# Substitutions in an antibody Fv against a PEP-utilising enzyme mobile domain

Target, a PEP-utilising enzyme mobile domain-containing protein from Myxococcota: MSDTDKAPLARGQGASPGQATGKMVFSPDEVVRLAAEGESVIFVRIETDSEDMPALRVAAGIVTTRGGLTSDAAIVARSLGKPCIAGCSSLVVSYADETLSVRGGVTLKKHHVLSIDGSRGLIFAD

Starting Fv: VH: EVQLQQSGPELEKPGASVKISCKASGYTFTSSVMNWVKQSNGKSLEWIGNIVISFNFISYNQKFKGRATLTVDKSSSTAYMQLKSLTSEDSAVYYCARIGDHPASFDYWGQGTTLTVSS VL: DIQMTQSPASLSASVGETVTITCRASKNVDSFLAWYQQKQGKSPQLLVYNANNLAEGVPSRFSGSGSGTQFSLKINSLQPEDFGSYYCQHLVQVPYTFGGGTKLEIK

The two are predicted to dock like this:
């Protein structure tokens, strides 16, 4: 009801079911810090590696712009019960600027609130 | 070519432990997920657990937690499943199986290792 | 844990017939479902991944369908090499549970 009618920011592959809302964050260390402060965080990466495990464990949701349903992040997210969207190729991450851009569209700075639907592969910006 | 070669048949007594190996070849071992499956009476399939190798992230089916231990040796591209405190109910065929290039599936399986537990 | 209920448990059919095997999940598994074929004395082999994609080398007479909680494997025009056991499995979250299997026998 209500918010399911708004247009998504982007679509990807629904890699782990569930819904999550939180501040988007790119740095794994910042994910851990904000989560320890009680904040809900959406961890956004191009792709992940083993150094990201602490962030993956505490994030409310996970988004990657590369990879797919068989990526390590997707499999770990499913095992942890975390909503995850993978392969969001219309999104561009800049780690230097700490931004998420839609190709041909808006640019969002870190801490902007995202909502994700890991079953449908939908990302919404608030 | 992707291959998963398992160690040979095991005969054990109740209360013993067994360690089954699964040697991988034909792909990058550390970029995959290794799963272990028990098949009882040539019929029932049960997932034992897995390891996401690059993350060293291990998950167990609750039924096997505490008795099964999953490990890998990255230098030899070999996964291991150890099962302790054996009973006759552990008599089964055990498979390793990977999650690899085909999403939501075990796309390659080992040949199976038969374990017989008898007094 | 998500329970996978597979039916029928056994099925007799003749070469040339079309058969359908079903699998029901106790909870939504989206499209995270695989089908396997196991011939007597052999390892399981992947037939269908992600609910409806045929693995390489699988004949087009096989097809998978469904999403959510209801899934089917259809085998058109059965061939002698199709007899054996079939299993569904969900991979949405651990534990990755299997259906009870369907033994497909020649009539």
């Amino acid at each position: 009801m209500s918010d399911t009618d708004k247009a998504p920011l982007a679509r990807g592959q629904g890699a782990s079911p569930g819904q999550a809302t939180g501040k988007m964050v790119f740095s794994p260390d910042e994910v851990v810090r904000l989560a320890a402060e009680g904040e809900s965080v959406i961890f956004v990466r191009i792709e992940t590696d083993s150094e990201d495990m602490p962030a993956l464990r505490v994030a409310a949701g996970i988004v990657t712009t590369r990879g797919g349903l068989t990526s390590d992040a997707a499999i770990v997210a499913r095992s942890l019960g975390k909503p995850c969207i993978a392969g969001c190729s219309s999104l561009v991450v800049s780690y230097a600027d700490e931004t998420l851009s839609v190709r041909g569209g808006v640019t969002l700075k870190k801490h902007h609130v995202l909502s994700i639907d890991g079953s449908r592969g939908l990302i919404f910006a608030d | 070519e992707v291959q998963l070669q398992q160690s040979g048949p095991e005969l054990e007594k109740p209360g013993a432990s067994v360690k089954i190996s699964c040697k991988a070849s034909g792909y990058t071992f550390t970029s995959s997920v290794m799963n272990w499956v028990k098949q009882s009476n040539g019929k029932s399939l049960e997932w034992i657990g897995n390891i996401v190798i690059s993350f060293n992230f291990i998950s167990y089916n609750q039924k096997f937690k505490g008795r099964a231990t999953l490990t890998v040796d990255k230098s030899s591209s070999t996964a291991y499943m150890q099962l302790k405190s054996l009973t006759s109910e552990d008599s089964a065929v055990y498979y390793c199986a990977r999650i690899g290039d085909h999403p939501a599936s075990f796309d390659y399986w080992g040949q199976g290792t038969t374990l017989t537990v008898s007094s | 844990d998500i329970q996978m209920t597979q039916s029928p448990a056994s099925l007799s059919a003749s070469v040339g017939e079309t058969v359908t095997i079903t699998c029901r999940a106790s909870k939504n598994v989206d499209s995270f479902l695989a089908w396997y074929q196991q011939k007597q004395g052999k390892s399981p082999q992947l037939l269908v991944y992600n609910a409806n994609n045929l693995a390489e080398g699988v004949p087009s007479r096989f097809s998978g369908s469904g999403s959510g909680t209801q899934f089917s494997l259809k085998i058109n025009s059965l061939q002698p090499e199709d007899f054996g056991s079939y299993y569904c499995q969900h991979l949405v979250q651990v534990p990755y549970t299997f259906g009870g299997g369907t033994k497909l026998e020649i009539k």

The site centres on helical target residues S50, M53, L56, R57, D72, I75, V76 and R78 to L80. Around them lie strand residues G14 and A15 and loop residues P17, T48, D49, L69, T70 and S119.

All structures and binding outcomes here are computed, not measured. Antibody residues are marked HC (heavy chain) or LC (light chain) and numbered sequentially along each chain, while unmarked residues are the target's. Each design is compared with the working design, the best so far.

## HC H102D/A104L

In CDR-H3, HC H102 grazes T70 and HC A104 has no lasting contact. HC H102D/A104L: no real change in predicted binding, so neither is kept. The aspartate still only grazes T70, while the leucine reaches L69, T70 and R78. Contacts lost elsewhere, including those to L56 and V76, may offset that gain.

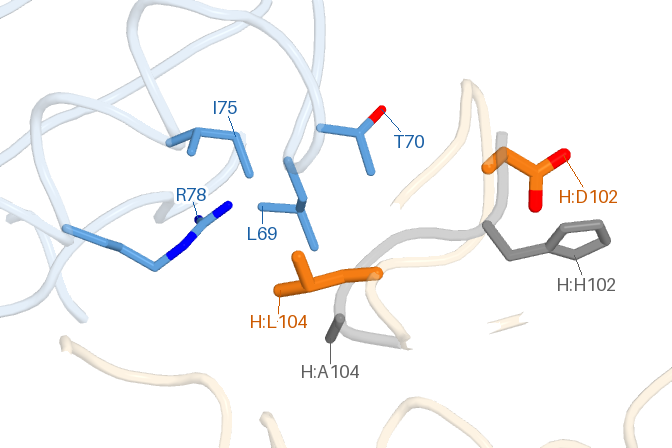
HC H102D/A104L beside target L69, T70, I75 and R78, with old side chains gray, new ones orange and target residues blue. Only one of the repeated predictions is pictured each time, with dashes for its possible hydrogen bonds; only those that persist from model to model count as bonds in the text.

## HC V52I

HC V52, in CDR-H2, rests against D72 and V76. What HC V52I produces is far weaker predicted binding. No reliable complex emerges, so it is only an inference that the spot is too tight for an extra carbon.

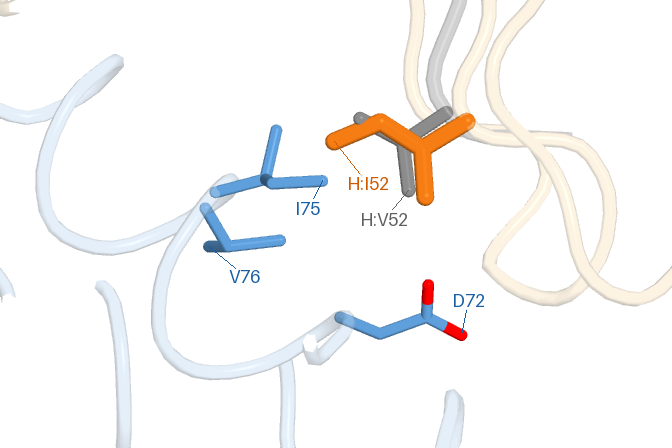
HC V52I with target D72, I75 and V76.

## HC S54R/P103E

HC S54 in CDR-H2 hydrogen-bonds to D72, and HC P103 in CDR-H3 lies against L69 and T70. As a result of HC S54R/P103E, predicted affinity is lost. The arginine forms salt bridges with D49 and D72 and bonds to the T48 backbone, but the glutamate only brushes T70, and LC D30 loses its bond to S119. Those losses may outweigh the charge pairing.

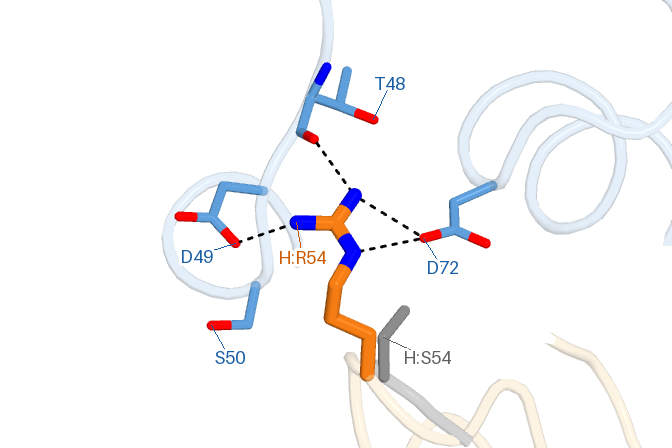
HC S54R with target T48, D49, S50 and D72.

## HC S54R

Here only the serine that bonds to D72 is replaced. Relative to the working design, HC S54R is predicted to bind much worse. The complex cannot be modelled with confidence, leaving no contacts to explain why. A nearby acid evidently does not guarantee that arginine will fit.

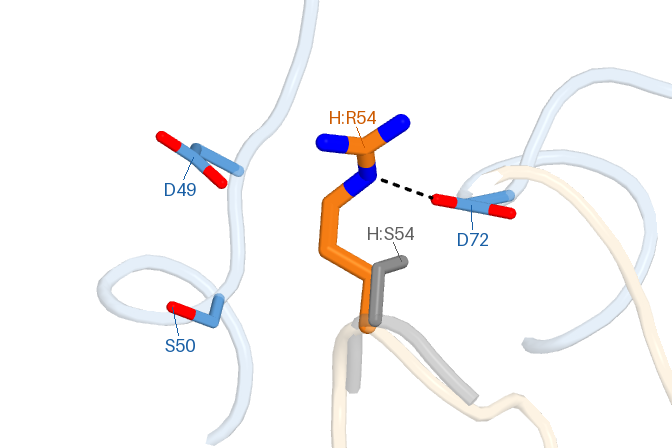
HC S54R with target D49, S50 and D72.

## HC V33W/F57Y

HC V33 in CDR-H1 touches I75, and HC F57 in CDR-H2 covers M53, V76, S79 and L80. HC V33W/F57Y: a much worse predicted binder, with no dependable binding geometry. The tryptophan could be too bulky, or the tyrosine hydroxyl could be misplaced on this largely nonpolar patch.

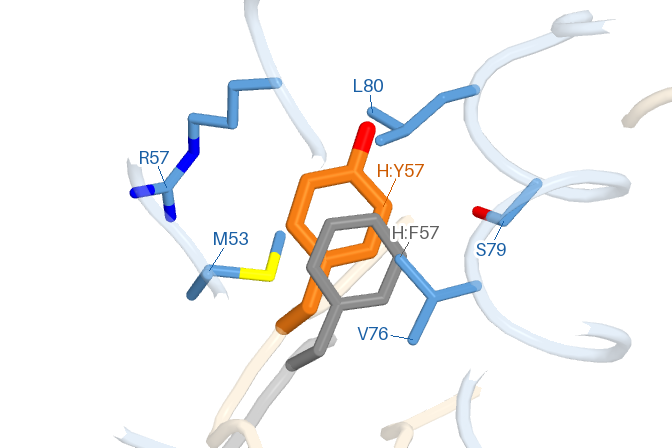
HC F57Y with target M53, R57, V76, S79 and L80.

## HC S31Q/G100A

HC S31 in CDR-H1 skims D72, and HC G100 in CDR-H3 skims T70. This pair produces weaker predicted binding. The glutamine finds no steady partner, the alanine's backbone bonds to T70, and the bond from LC D30 to S119 disappears. The contacts do not clearly implicate either substitution.

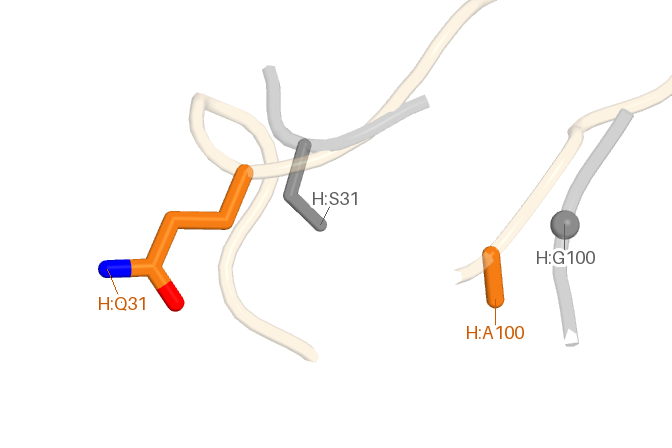
HC S31Q/G100A, with no target residue near enough to draw.

## HC S54R/F55M

HC S54 bonds to D72, while its neighbour HC F55 spreads over T48, D49, S50, M53, L56, D72 and V76. With HC S54R/F55M, predicted affinity is gained, and this becomes the working design.

The arginine lies against D72 and forms a salt bridge with it. The methionine keeps the ring's contacts except L56 and V76. Since arginine alone fared badly, the flexible methionine plausibly makes room for it, although HC F55M is not tested by itself.

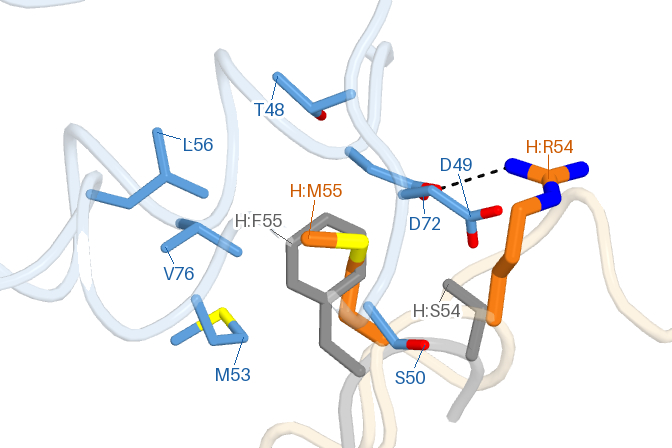
HC S54R/F55M with target T48, D49, S50, M53, L56, D72 and V76.

## HC M55R and LC V92Y

HC M55 contacts T48, D49, S50, M53 and D72, and LC V92 in CDR-L3 sits on P17. Compared with the working design, this pair is expected to bind far worse. The new arginine pairs with D72 and touches S50 but leaves M53, while the tyrosine gives up P17 and just reaches G81. The Fv shifts, perhaps because both nonpolar contacts are gone.

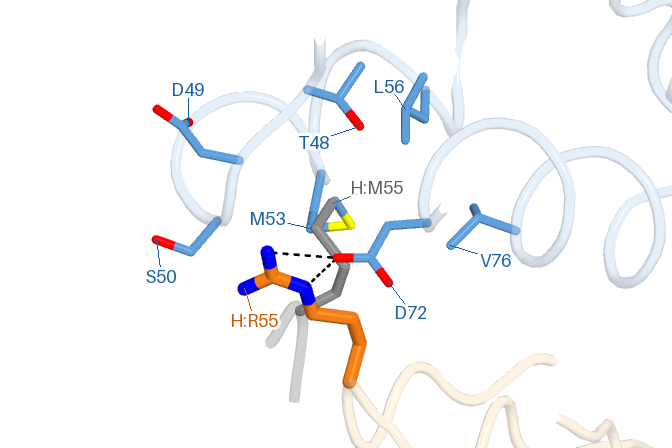
HC M55R with target T48, D49, S50, M53, L56, D72 and V76.

## HC P103E

HC P103 still rests on L69 and T70. HC P103E: a far worse binder in the prediction. The glutamate makes only glancing contact with T70. The backbone of HC D101 gains a bond to T70, but that apparently cannot replace the proline's nonpolar cover of L69.

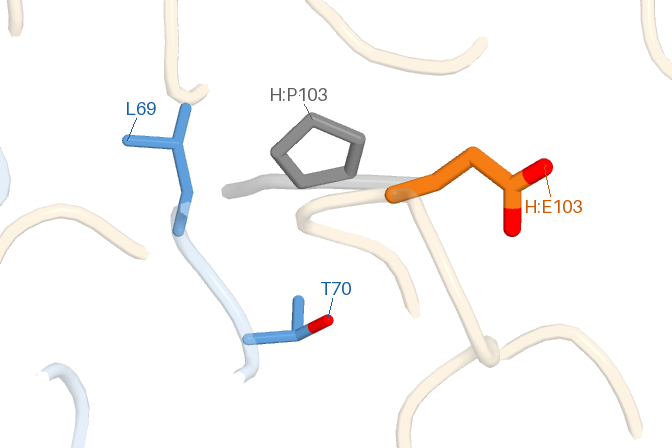
HC P103E with target L69 and T70.

## HC A104L

HC A104 has no persistent contact with the target. What HC A104L produces is tighter predicted binding, and it joins the working design.

The leucine settles against L69, T70 and R78, and the HC D101 backbone bonds to T70. HC P103 lets go of L69, LC F32 of R78, and LC D30 of S119. The longer side chain probably buries surface that alanine cannot reach. Its earlier neutral showing came with HC H102D and the original CDR-H2, either of which could have masked the benefit.

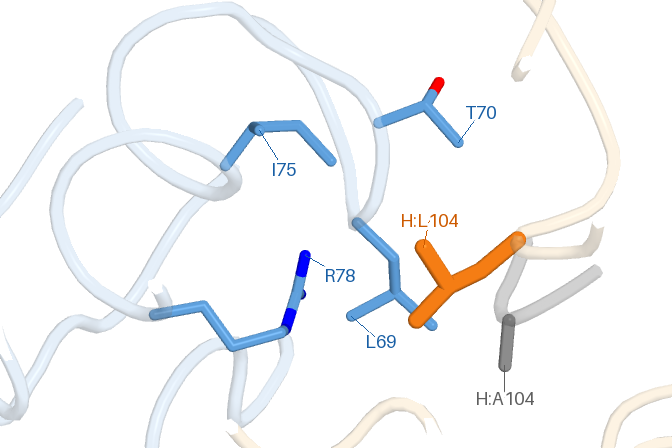
HC A104L with target L69, T70, I75 and R78.

## LC Y96M

LC Y96, in CDR-L3, lightly touches I75 and R78. As a result of LC Y96M, predicted affinity is essentially neither gained nor lost, and the tyrosine stays. The methionine makes no steady contact, suggesting that the ring's light touch contributes little.

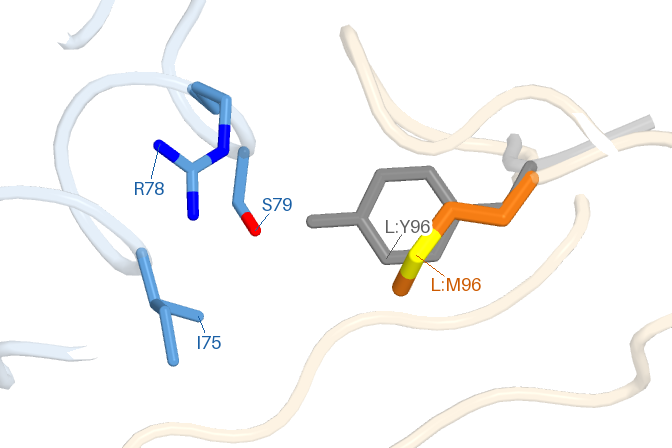
LC Y96M with target I75, R78 and S79.

## HC R54M and LC N50L

HC R54 holds the salt bridge to D72, and LC N50 in CDR-L2 brushes L69. Relative to the working design, the pair is predicted to bind far worse. The leucine does gain firmer contact with L69, but the methionine merely skims S50 and D72. The missing salt bridge is the likely cost, though the substitutions are not separated.

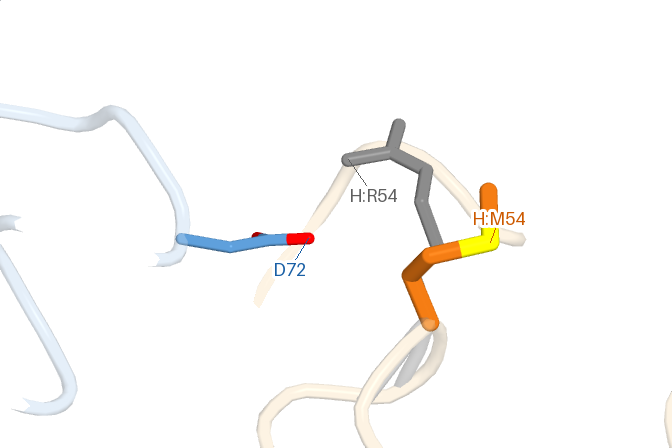
HC R54M with target D72.

## HC P103E beside HC L104

With leucine next door, HC P103 now only grazes T70. HC P103E: a better predicted binder, and it is carried forward.

The glutamate also only grazes T70, and the contact gained is a distant one, HC M55 with T48, so the contacts do not really explain the improvement. The background differs from the previous attempt only by HC A104L. Presumably the leucine has taken over covering L69, making the proline dispensable.

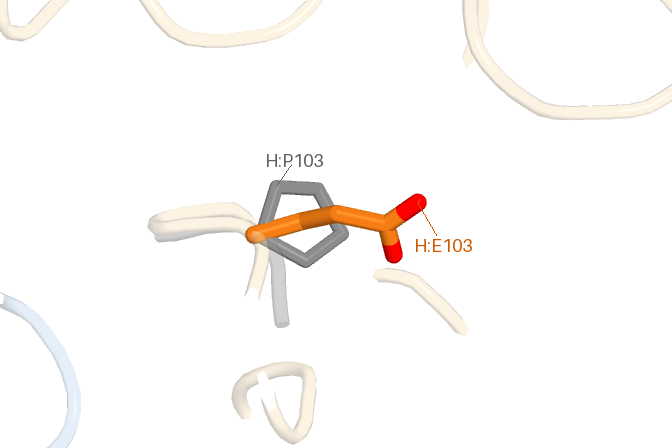
HC P103E, with no target residue close enough to show.

## HC M55R

HC M55 lies across T48, D49, S50, M53 and D72. Changing it alone to arginine produces much weaker predicted binding. The arginine engages only D72, the Fv shifts, and HC V33 slides from I75 to S79. Adjacent arginines may compete for D72 while leaving M53 without the methionine's cover. This substitution could account for the earlier loss even without LC V92Y.

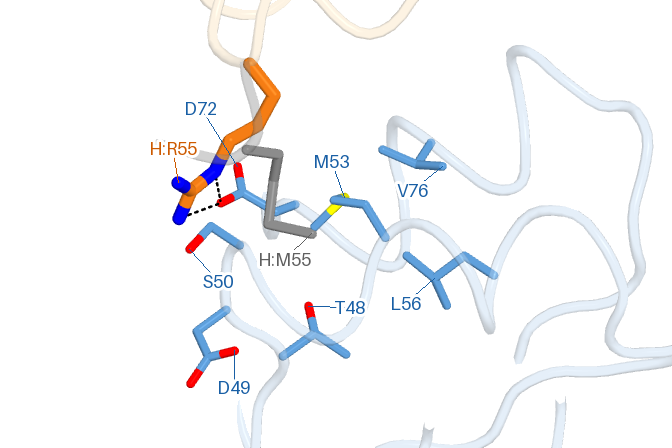
HC M55R with target T48, D49, S50, M53, L56, D72 and V76.

## HC S32G and LC F32K

HC S32 in CDR-H1 has no steady contact, while LC F32 in CDR-L1 touches A15, L69 and R78. With this pair, predicted affinity is gained, and both enter the working design.

The glycine makes no lasting contact either. The lysine keeps A15 and hydrogen-bonds to the backbone of G14, a natural role for a long chain tipped with an amine. That bond may help, but so might a more flexible CDR-H1, and neither substitution is isolated.

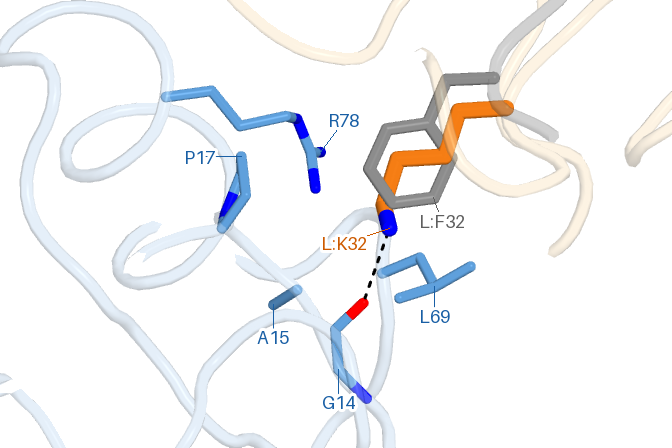
LC F32K with target G14, A15, P17, L69 and R78.

## HC M55N/D101H

HC M55 contacts D49, S50, M53 and D72, and the HC D101 backbone bonds to T70. Against the working design, HC M55N/D101H is expected to bind much worse. The Fv docks differently, with the histidine on L69 and its backbone bonded to R78. The asparagine only skims M53, D72 and V76 and may be too short and polar, though either change could drive the rearrangement.

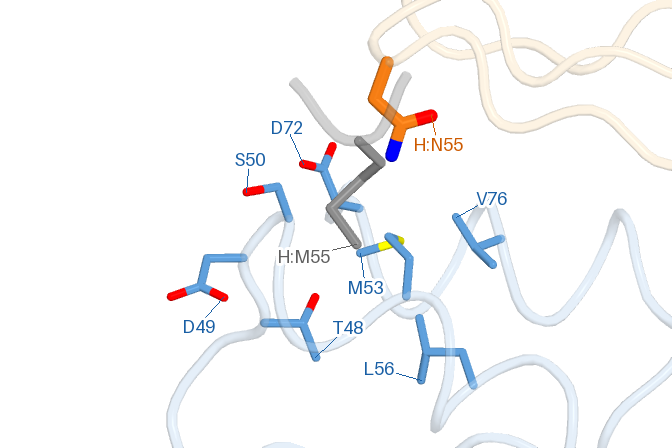
HC M55N with target T48, D49, S50, M53, L56, D72 and V76.

## HC M55Y/I99D

HC M55 has the same partners as before, and HC I99 in CDR-H3 lies against T70 and I75. HC M55Y/I99D: a far worse predicted binder. The tyrosine makes broad contact and hydrogen-bonds to T48 and the D49 backbone. However, the aspartate only brushes I75, and HC V52 and HC L104 lose contacts. A charge beside I75, or a ring crowding HC R54, could be responsible.

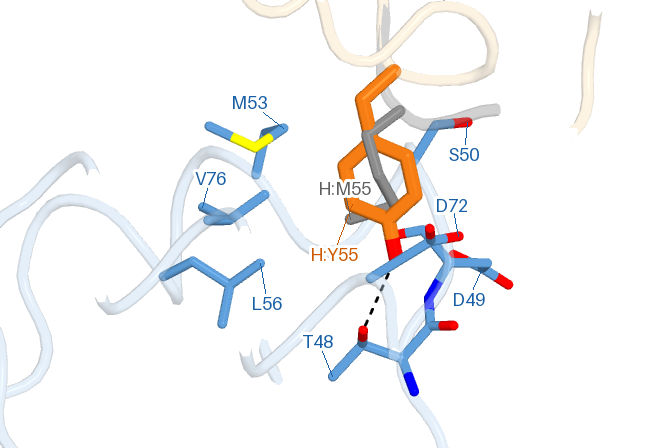
HC M55Y with target T48, D49, S50, M53, L56, D72 and V76.

## The resulting Fv

The best design overall carries HC S32G/S54R/F55M/P103E/A104L and LC F32K. Its interface is modelled with confidence, and it is predicted to bind far better than the starting Fv.

Final sequence: VH: EVQLQQSGPELEKPGASVKISCKASGYTFTSGVMNWVKQSNGKSLEWIGNIVIRMNFISYNQKFKGRATLTVDKSSSTAYMQLKSLTSEDSAVYYCARIGDHELSFDYWGQGTTLTVSS VL: DIQMTQSPASLSASVGETVTITCRASKNVDSKLAWYQQKQGKSPQLLVYNANNLAEGVPSRFSGSGSGTQFSLKINSLQPEDFGSYYCQHLVQVPYTFGGGTKLEIK

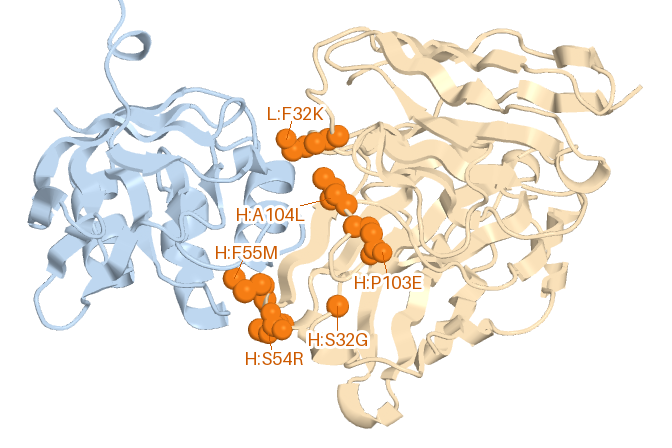
The whole final complex, with the target pale blue, the Fv pale orange and side chains that differ from the start as orange spheres.

## What this target wants from a binder

Around D72 and M53, the predictions favor arginine at HC 54 together with a flexible, nonpolar methionine at HC 55. They also favor leucine at HC 104 against L69, T70 and R78, and glutamate at HC 103 only once that leucine is present.

The best model keeps compact hydrophobic residues on I75 (HC V33, V52 and I99) and HC F57 over M53, V76 and L80. LC V92 covers P17, and LC V94 meets S79. Hydrogen bonds from HC S59 to S79, the HC D101 backbone to T70, and LC K32 to the G14 backbone complete the interface.

The predictions argue against enlarging HC V52, putting arginine at HC 55, or placing HC R54 beside the original phenylalanine. With less certainty, because they were tested in pairs, they also disfavor tryptophan at HC 33, tyrosine at HC 57, aspartate at HC 99 and loss of the HC R54 salt bridge. Added hydrogen bonds and salt bridges tend not to pay in these models when nonpolar packing is given up for them.